# Side-chain substitutions in a minibinder against RsfS

A methionine in a loop of the ribosomal silencing factor RsfS, from Chloroflexota, offers a binder a flexible, hydrophobic side chain to gather around. The site continues across strands bearing aromatic and charged residues to a helical region rich in tyrosine and leucine. All structures and binding effects described here are computed, and none has been measured.

Target sequence: MEVSTLEPVELARIIVDLASDKKGEDIVLMDMRPVSPMADFFVIVSGTSGRQLKAIIDHIGQEVKETHHIRPWRVEGEPNNGWVLIDFGDVVVHVFLPEKRAYYDLEGLWREAPVMVRMQ

Starting 90-residue binder: MDLKEFLEELRKSDLEEIMKKIKENSDEPKIEKVEFGMKKTKDGKVKVAYMIRFYDGDGSLLFLKIFEYENEKEAEEKIEEFKKFIEELQ

The predicted pose of the binder on its target:
């Protein structure tokens, strides 16, 4: 069994690219380290339907597992409810429908977190 | 009640119910970390995010709940109440 040595920031950047591969919109990478002990990075992405959210989630999970041998600690939520959280520990991925993203407004709640990537 | 079911119940609860359910189940899952986010909204109200890492001895789960309060003073009072509650658990 191969032990992964991928740094959290590298994992987060890979996840941004994978979300983009499945046409995820408004992709944001937040550096949470200065503002929260809960994670090093948040990756936030929007999709247009539960079906697209599932496609994004599955793509991230499959590619990270196959290429880097990393599995999430937990996947919470359901695509059709508009928010899924993929918890890799140091990196937490939030996959939203737009209405739920606007409601939670994680970027506004931790607005002092540096934004390292913003991709439309 | 398993961890997933517990967290689903917390998700449906107001803050007082959340504190009660956590206290009733304080042996497992344990609270490992708590963090708060705060934002004023355009209508002068205040959103507060309660972000909690739970551990059940085997794994970790991130729980996030948002409440809206009428003003910053109320929000700060609720945050301090929750912090005191967490301190009393530990």
């Amino acid at each position: 069994m191969e032990v992964s040595t991928l740094e959290p920031v590298e994992l987060a950047r890979i996840i941004v690219d994978l979300a983009s591969d499945k046409k995820g919109e408004d992709i944001v990478l937040m550096d949470m380290r200065p503002v929260s002990p809960m994670a090093d990075f948040f990756v936030i992405v929007s999709g247009t339907s539960g079906r697209q959210l599932k496609a994004i989630i599955d793509h991230i999970g499959q590619e990270v597992k196959e290429t880097h041998h990393i599995r999430p600690w937990r996947v919470e939520g359901e695509p059709n409810n508009g928010w899924v959280l993929i918890d890799f520990g140091d990196v937490v991925v939030h996959v939203f429908l737009p209405e739920k993203r606007a409601y939670y407004d994680l970027e506004g709640l931790w607005r002092e977190a540096p934004v390292m990537v913003r991709m439309q | 009640m398993d961890l997933k079911e517990f967290l689903e119940e917390l998700r449906k609860s107001d803050l007082e119910e959340i504190m009660k359910k956590i206290k009733e189940n304080s042996d497992e899952p344990k609270i490992e970390k708590v963090e708060f986010g705060m934002k004023k909204t355009k209508d002068g109200k205040v959103k507060v995010a309660y972000m909690i890492r739970f551990y059940d001895g085997d794994g970790s789960l991130l729980f996030l709940k948002i409440f809206e309060y009428e003003n910053e003073k109320e929000a700060e009072e609720k945050i301090e109440e929750f912090k005191k509650f967490i301190e009393e658990l530990q």

The binder initially meets RsfS with three strands. On the first, Lys33 and Glu35 lie against target Pro37 and Met38, the loop methionine. On the second, Ala49 and Met51 touch target Trp110, while Arg53 pairs with target Asp87. On the third, Leu62, Leu64 and Ile66 cover target Val92, Trp83 and Tyr104, respectively.

Each candidate is made from the running best and compared with it. Substituted residues always belong to the binder, and the partners they touch belong to the target.

## K39R + K47E

Lys39, on the first strand, forms a salt bridge with target Asp105 and touches Gly108; Lys47, on the second, hydrogen-bonds to the Tyr103 backbone. The candidate is predicted to bind worse and is set aside. Arg39 keeps the bridge and adds Leu109, but Glu47 only grazes Leu109. The lost hydrogen bond, which a carboxylate cannot donate, may contribute.

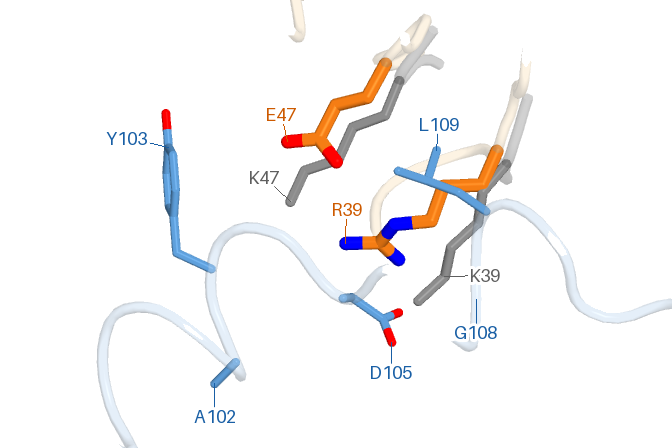
K39R + K47E beside target Tyr103, Asp105 and Leu109, with old side chains gray, new ones orange and target residues blue. Only one of the repeated predictions is pictured each time, with dashes for its possible hydrogen bonds; the description keeps to bonds found in a majority of the models.

## R53P

Arg53 bridges to target Asp87, rests against Met38 and hydrogen-bonds to the backbones of Met38 and Gly89. Proline is predicted to be strongly deleterious, so the starting design stays. No reliable binding arrangement emerges, plausibly because proline cannot make these polar interactions and also fits poorly within a strand.

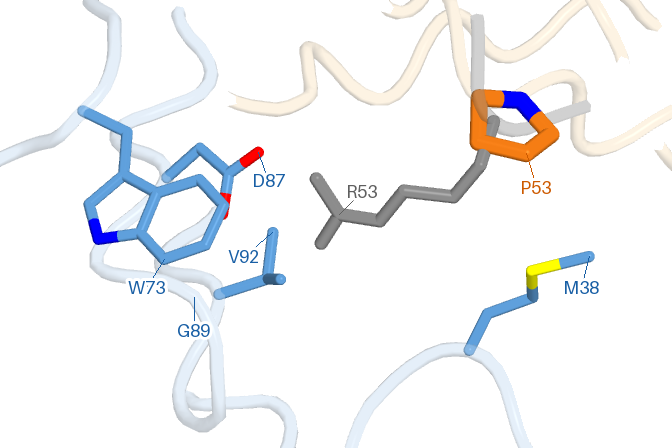
R53P with target Met38, Asp87 and Gly89.

## I66V

Ile66, on the third strand, lies against target Tyr104 and Leu109. Valine is predicted to be beneficial, and this candidate becomes the running best. Val66 touches both Tyr103 and Tyr104, while binder Arg11 gains target Trp83 and binder Leu64 gains target Leu106. A smaller side chain that still favors a strand may let the surfaces settle closer.

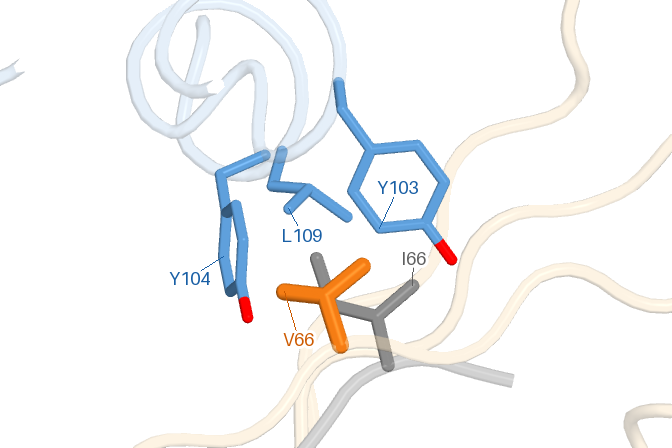
I66V with target Tyr103, Tyr104 and Leu109.

## L61E + L64V

On the third strand, Leu61 touches target Arg74 and Leu64 touches Leu106. The pair is far inferior by the score and is dropped. Glu61 forms a salt bridge with Arg74 but also approaches the negative Glu76, and Val64 meets Trp83 instead of Leu106. Either charge repulsion or reduced hydrophobic bulk could outweigh the new bridge.

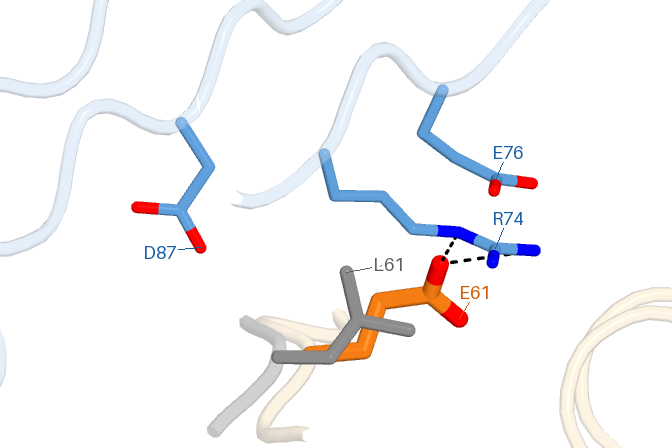
L61E with target Arg74, Glu76 and Asp87.

## L7R + V66I

Leu7, in the first helix, touches target Glu76, and Val66 touches Tyr103 and Tyr104. This candidate is less likely to bind, by the model, and is not kept. Arg7 gains a salt bridge with Glu76, but Ile66 lacks the Tyr103 contact. Reversing the earlier valine substitution is a likely cost, although the arginine's effect is not isolated.

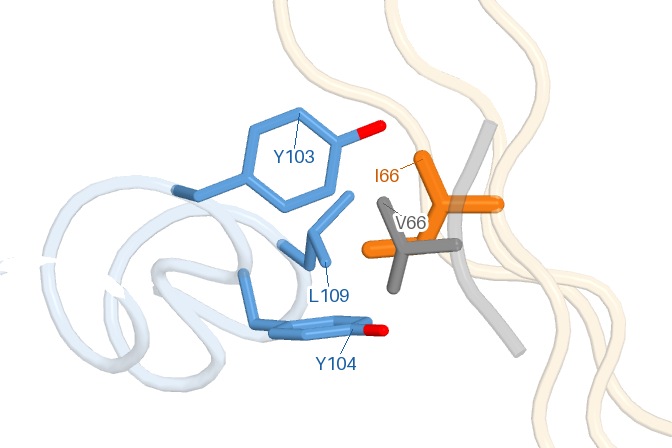
V66I with target Tyr103, Tyr104 and Leu109.

## L7P + E68L

Leu7 rests on target Glu76, while Glu68, on the third strand, only brushes Tyr103. Together the substitutions are predicted to be harmful, and neither is retained. Pro7 now meets Tyr103, Leu68 remains peripheral, and binder Arg11 loses target Glu76 and Trp83. Proline may disturb the helix and change how it sits on the target.

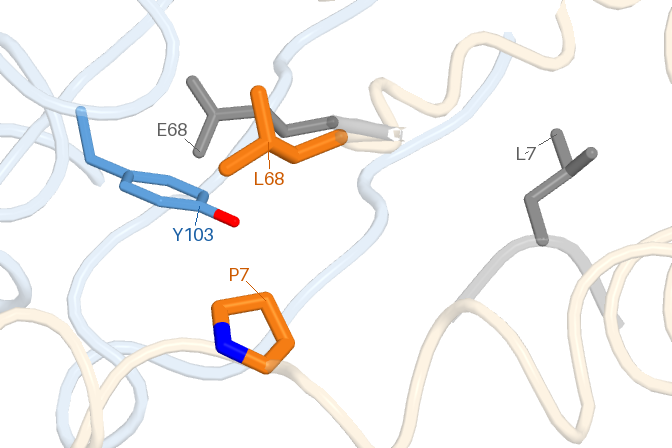
L7P + E68L near target Tyr103, with the old binder overlaid on the new pose.

## G37I + L62K

Gly37, on the first strand, scarcely reaches target Leu109 and Trp110. Leu62 contacts Met38, Leu85 and Val92, and its backbone bonds to Asp87. The candidate is inferior by the score and is discarded. Ile37 engages Leu109 and Trp110, while Lys62 bridges to Asp87 and bonds to the Met38 and Gly89 backbones. Binder Arg53 loses its own bridge to Asp87, suggesting that the two cations compete.

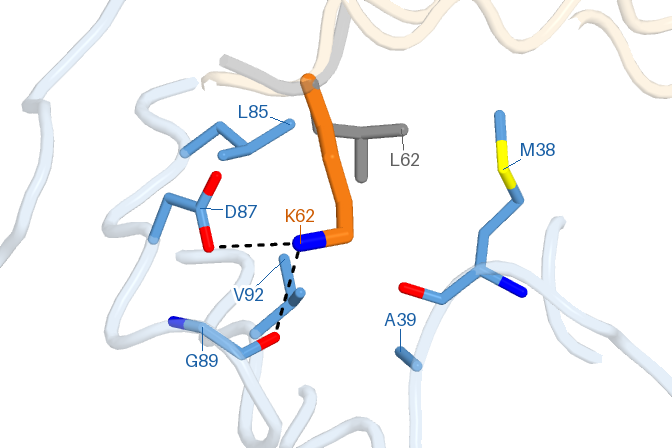
L62K with target Met38, Asp87, Gly89 and Val92.

## R11L + R53I

Arg11, in the first helix, pairs with target Glu76 and touches Trp83; Arg53 engages Met38, Asp87 and Gly89. The candidate is predicted to bind far worse, so both arginines stay. The model cannot place this binder with confidence. As with proline, losing the polar network at position 53 is a plausible cause, though R11L may contribute.

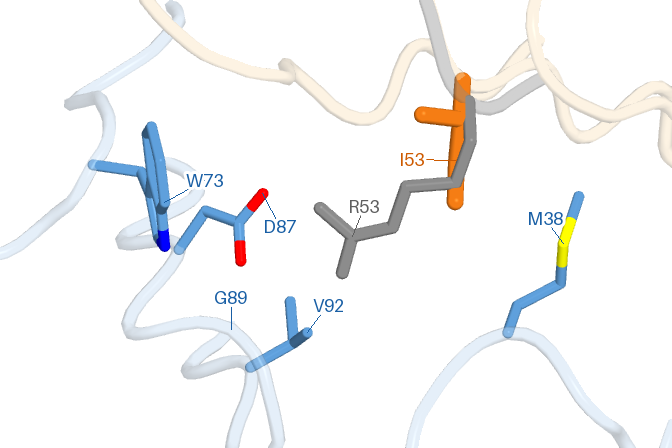
R53I with target Met38, Asp87 and Gly89.

## K39W

Lys39 pairs with target Asp105 and lies along Gly108 and Leu109. Tryptophan is predicted to be very harmful and is rejected. The binder's placement becomes too uncertain to assign contacts. The rigid indole may be too bulky for a spot so close to the target's backbone.

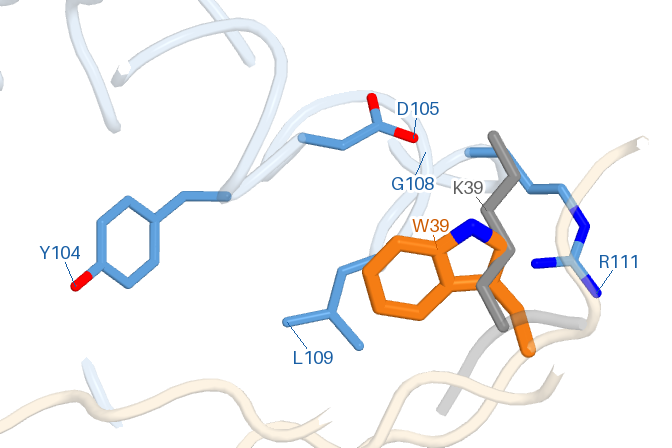
K39W with target Asp105, Gly108 and Leu109.

## R11Q + K39L

Arg11 bridges to target Glu76 and touches Trp83, while Lys39 bridges to Asp105 beside Gly108 and Leu109. This candidate is predicted to bind far better and becomes the running best, with Val66 carried along. Both bridges disappear: Gln11 only skims Trp83 and Tyr104, and Leu39 lies against Asp105, Gly108 and Leu109. Leucine may cover this patch without the cost of burying a charge, but the gain belongs to the pair.

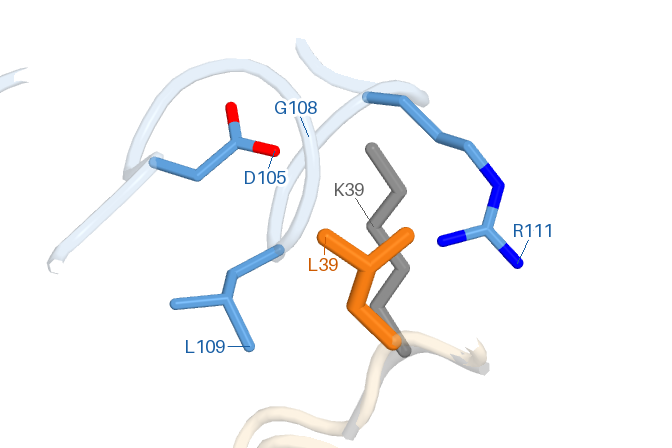
K39L with target Asp105, Gly108 and Leu109.

## L64V + F67E

Leu64 now contacts target Trp83, Tyr104 and Leu106, whereas Phe67, on the same strand, hardly reaches Tyr103. The pair is predicted to be deleterious and is not adopted. Val64 retains only Tyr104, and Glu67 stays marginal. Valine is probably too short to span this hydrophobic patch, although removing phenylalanine could also affect the binder's fold.

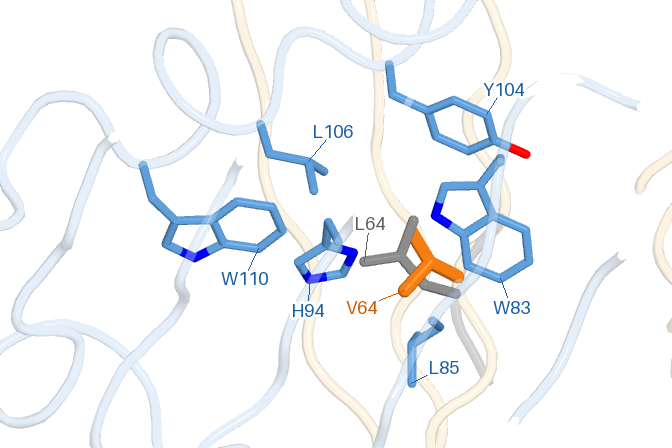
L64V with target Trp83, Tyr104 and Leu106.

## Q11F + V66L

Gln11 lightly touches target Trp83 and Tyr104; Val66 contacts Tyr103 and Tyr104, with a backbone hydrogen bond to the former. By the model, the candidate is less likely to bind, leaving the running best unchanged. Phe11 rests on Trp83 and Leu66 keeps both tyrosines, but the backbone bond is lost. This is consistent with limited room at position 66.

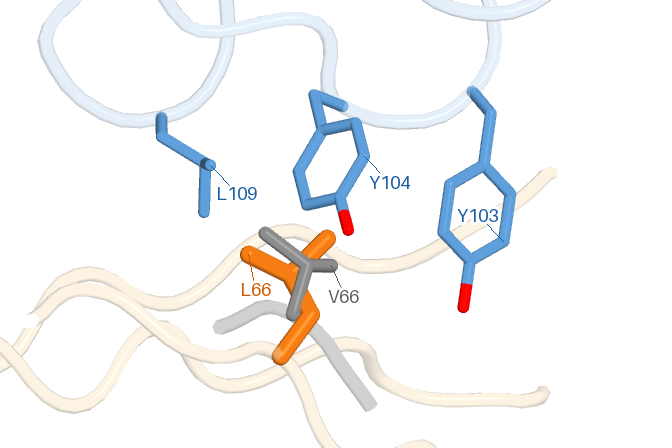
V66L with target Tyr103, Tyr104 and Leu109.

## M51Y

Met51, on the second strand, lies against target Met38 and Trp110. Tyrosine is far inferior by the score, so methionine remains. Tyr51 keeps both partners and adds Phe42, but binder Leu62 loses its Met38 contact and its backbone bond to Asp87. The stiff ring may displace the neighboring strand where a flexible methionine can adapt.

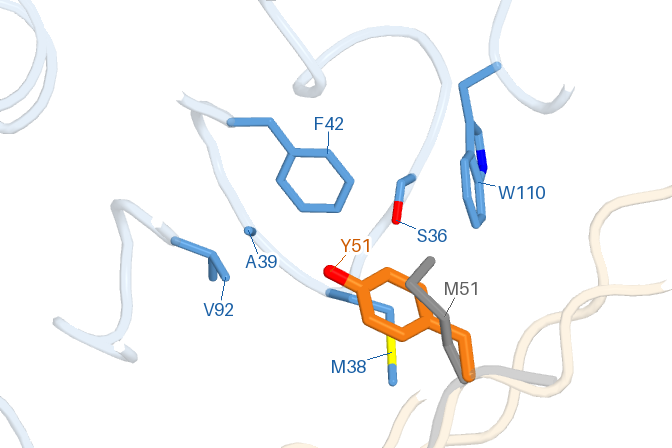
M51Y with target Met38, Phe42 and Trp110.

## L39F + L64E

Leu39 covers target Asp105, Gly108 and Leu109, and Leu64 covers Trp83, Tyr104 and Leu106. The combination is predicted to be severely deleterious and is dropped. It yields no dependable model of the complex. An aromatic ring at 39 recalls the tryptophan result, and glutamate at 64 would put a charge on a hydrophobic surface; either could be responsible.

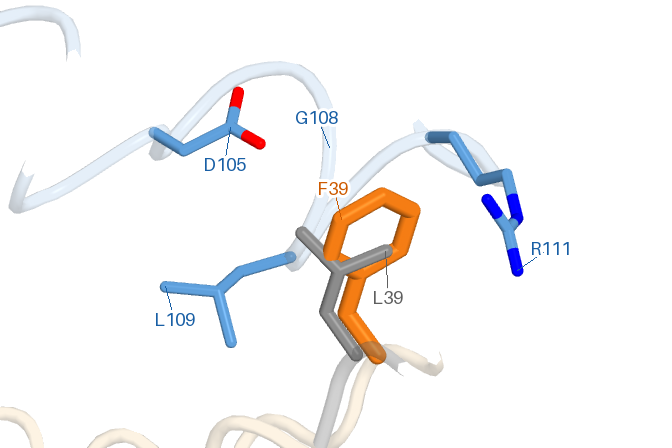
L39F with target Asp105, Gly108 and Leu109.

## E35L + R53N

Glu35, on the first strand, touches target Pro37 and Met38, while Arg53 bonds to Met38, Asp87 and Gly89. The candidate is much less likely to bind, by the model, and is set aside. Leu35 touches Ser36 and Met38, and Asn53 merely rests against Met38. Short and neutral, asparagine appears unable to replace arginine's polar interactions.

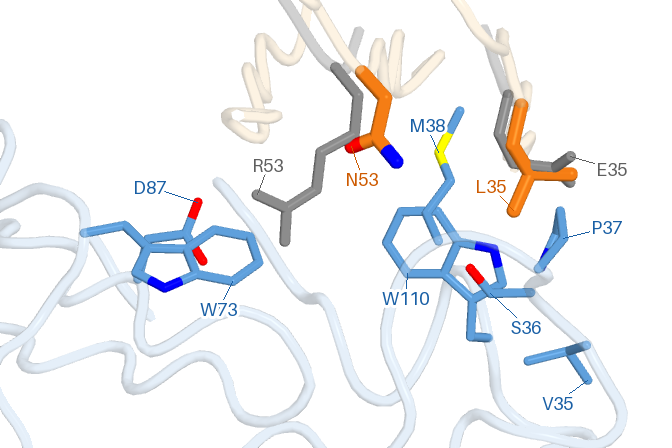
E35L + R53N with target Ser36, Pro37, Met38 and Asp87.

## E35R + L39T

Glu35 sits against target Pro37 and Met38, and Leu39 against Asp105, Gly108 and Leu109. This candidate is predicted to bind much worse and is not carried forward. Arg35 keeps the same partners, while Thr39 loses Asp105. Threonine may cover the patch less well, but these modest contact changes do not explain so large a decline.

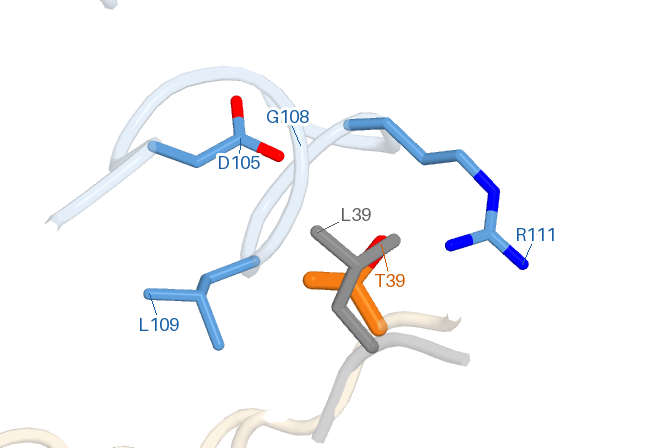
L39T with target Asp105, Gly108 and Leu109.

## E35D + K47L

Glu35 contacts target Pro37 and Met38, and Lys47 hydrogen-bonds to the Ala102 and Tyr103 backbones. The candidate is superior by the score and becomes the running best. Asp35 keeps its partners and adds a hydrogen bond to Ser36, while Leu47 trades the backbone bonds for contact with Tyr104. The shorter acid may suit the loop, and leucine the aromatic ring, but their contributions cannot be separated.

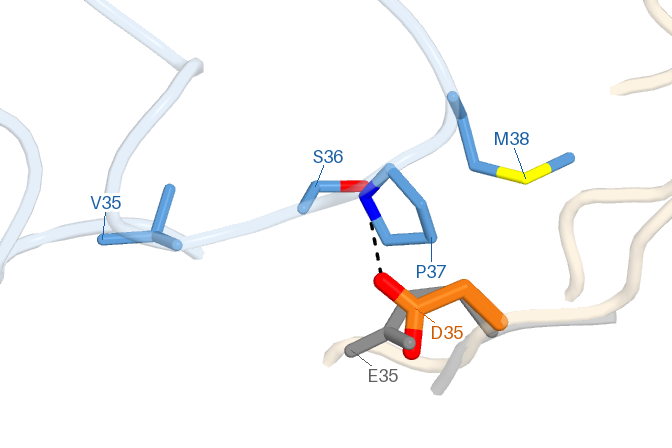
E35D with target Ser36, Pro37 and Met38.

## R53P + S60T

Arg53 still engages target Met38, Asp87 and Gly89, while Ser60, on the third strand, just grazes Trp73 and Asp87. The pair is predicted to be highly harmful and is rejected. No trustworthy placement results. Proline alone had the same effect earlier, making it the likelier cause.

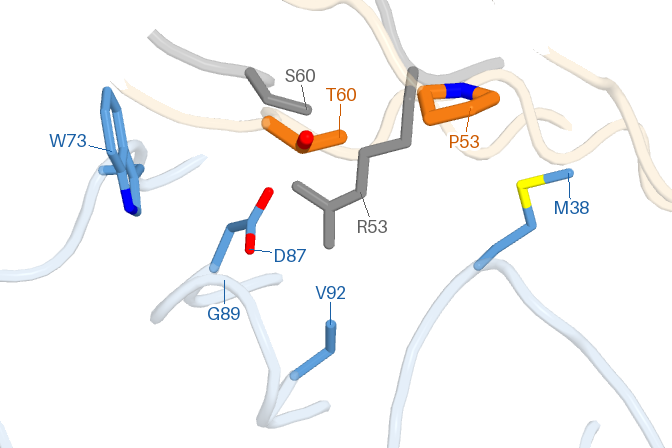
R53P + S60T with target Met38, Trp73, Asp87 and Gly89.

## R11Q + E35D + K39L + K47L + I66V

The best design overall carries these five substitutions. It is predicted to bind far better than the start, and its interface is modelled with confidence.

Final sequence: MDLKEFLEELQKSDLEEIMKKIKENSDEPKIEKVDFGMLKTKDGKVLVAYMIRFYDGDGSLLFLKVFEYENEKEAEEKIEEFKKFIEELQ

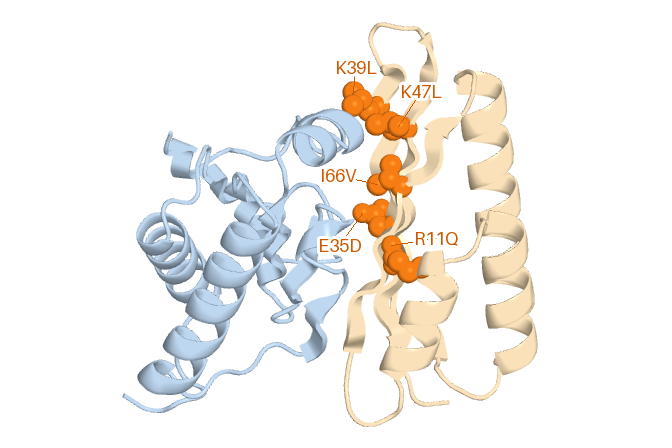
The final complex, with the target pale blue, the binder pale orange and side chains that differ from the start as orange spheres.

The predictions favor a largely hydrophobic sheet with a polar anchor, binder Arg53, which reaches target Asp87 and the Met38 and Gly89 backbones. Nearby, they favor flexible Met51 against target Met38 and Trp110, and compact Val66, which finally touches target Trp83 and Tyr104. With support only from paired substitutions, they also favor leucines at binder positions 39, 47, 62 and 64, facing target Leu109, Tyr104, Val92 and Trp83, respectively, along with Asp35 beside target Ser36 and a neutral Gln11.

The predictions disfavor replacing binder Arg53, placing aromatic rings at 39 or 51, and enlarging 66. Less directly, they argue against shortening Leu64 or introducing charge at 61, 62 or 64. An added salt bridge does not by itself signal improvement on this target, where the model generally prefers aliphatic side chains sized to the surface they cover.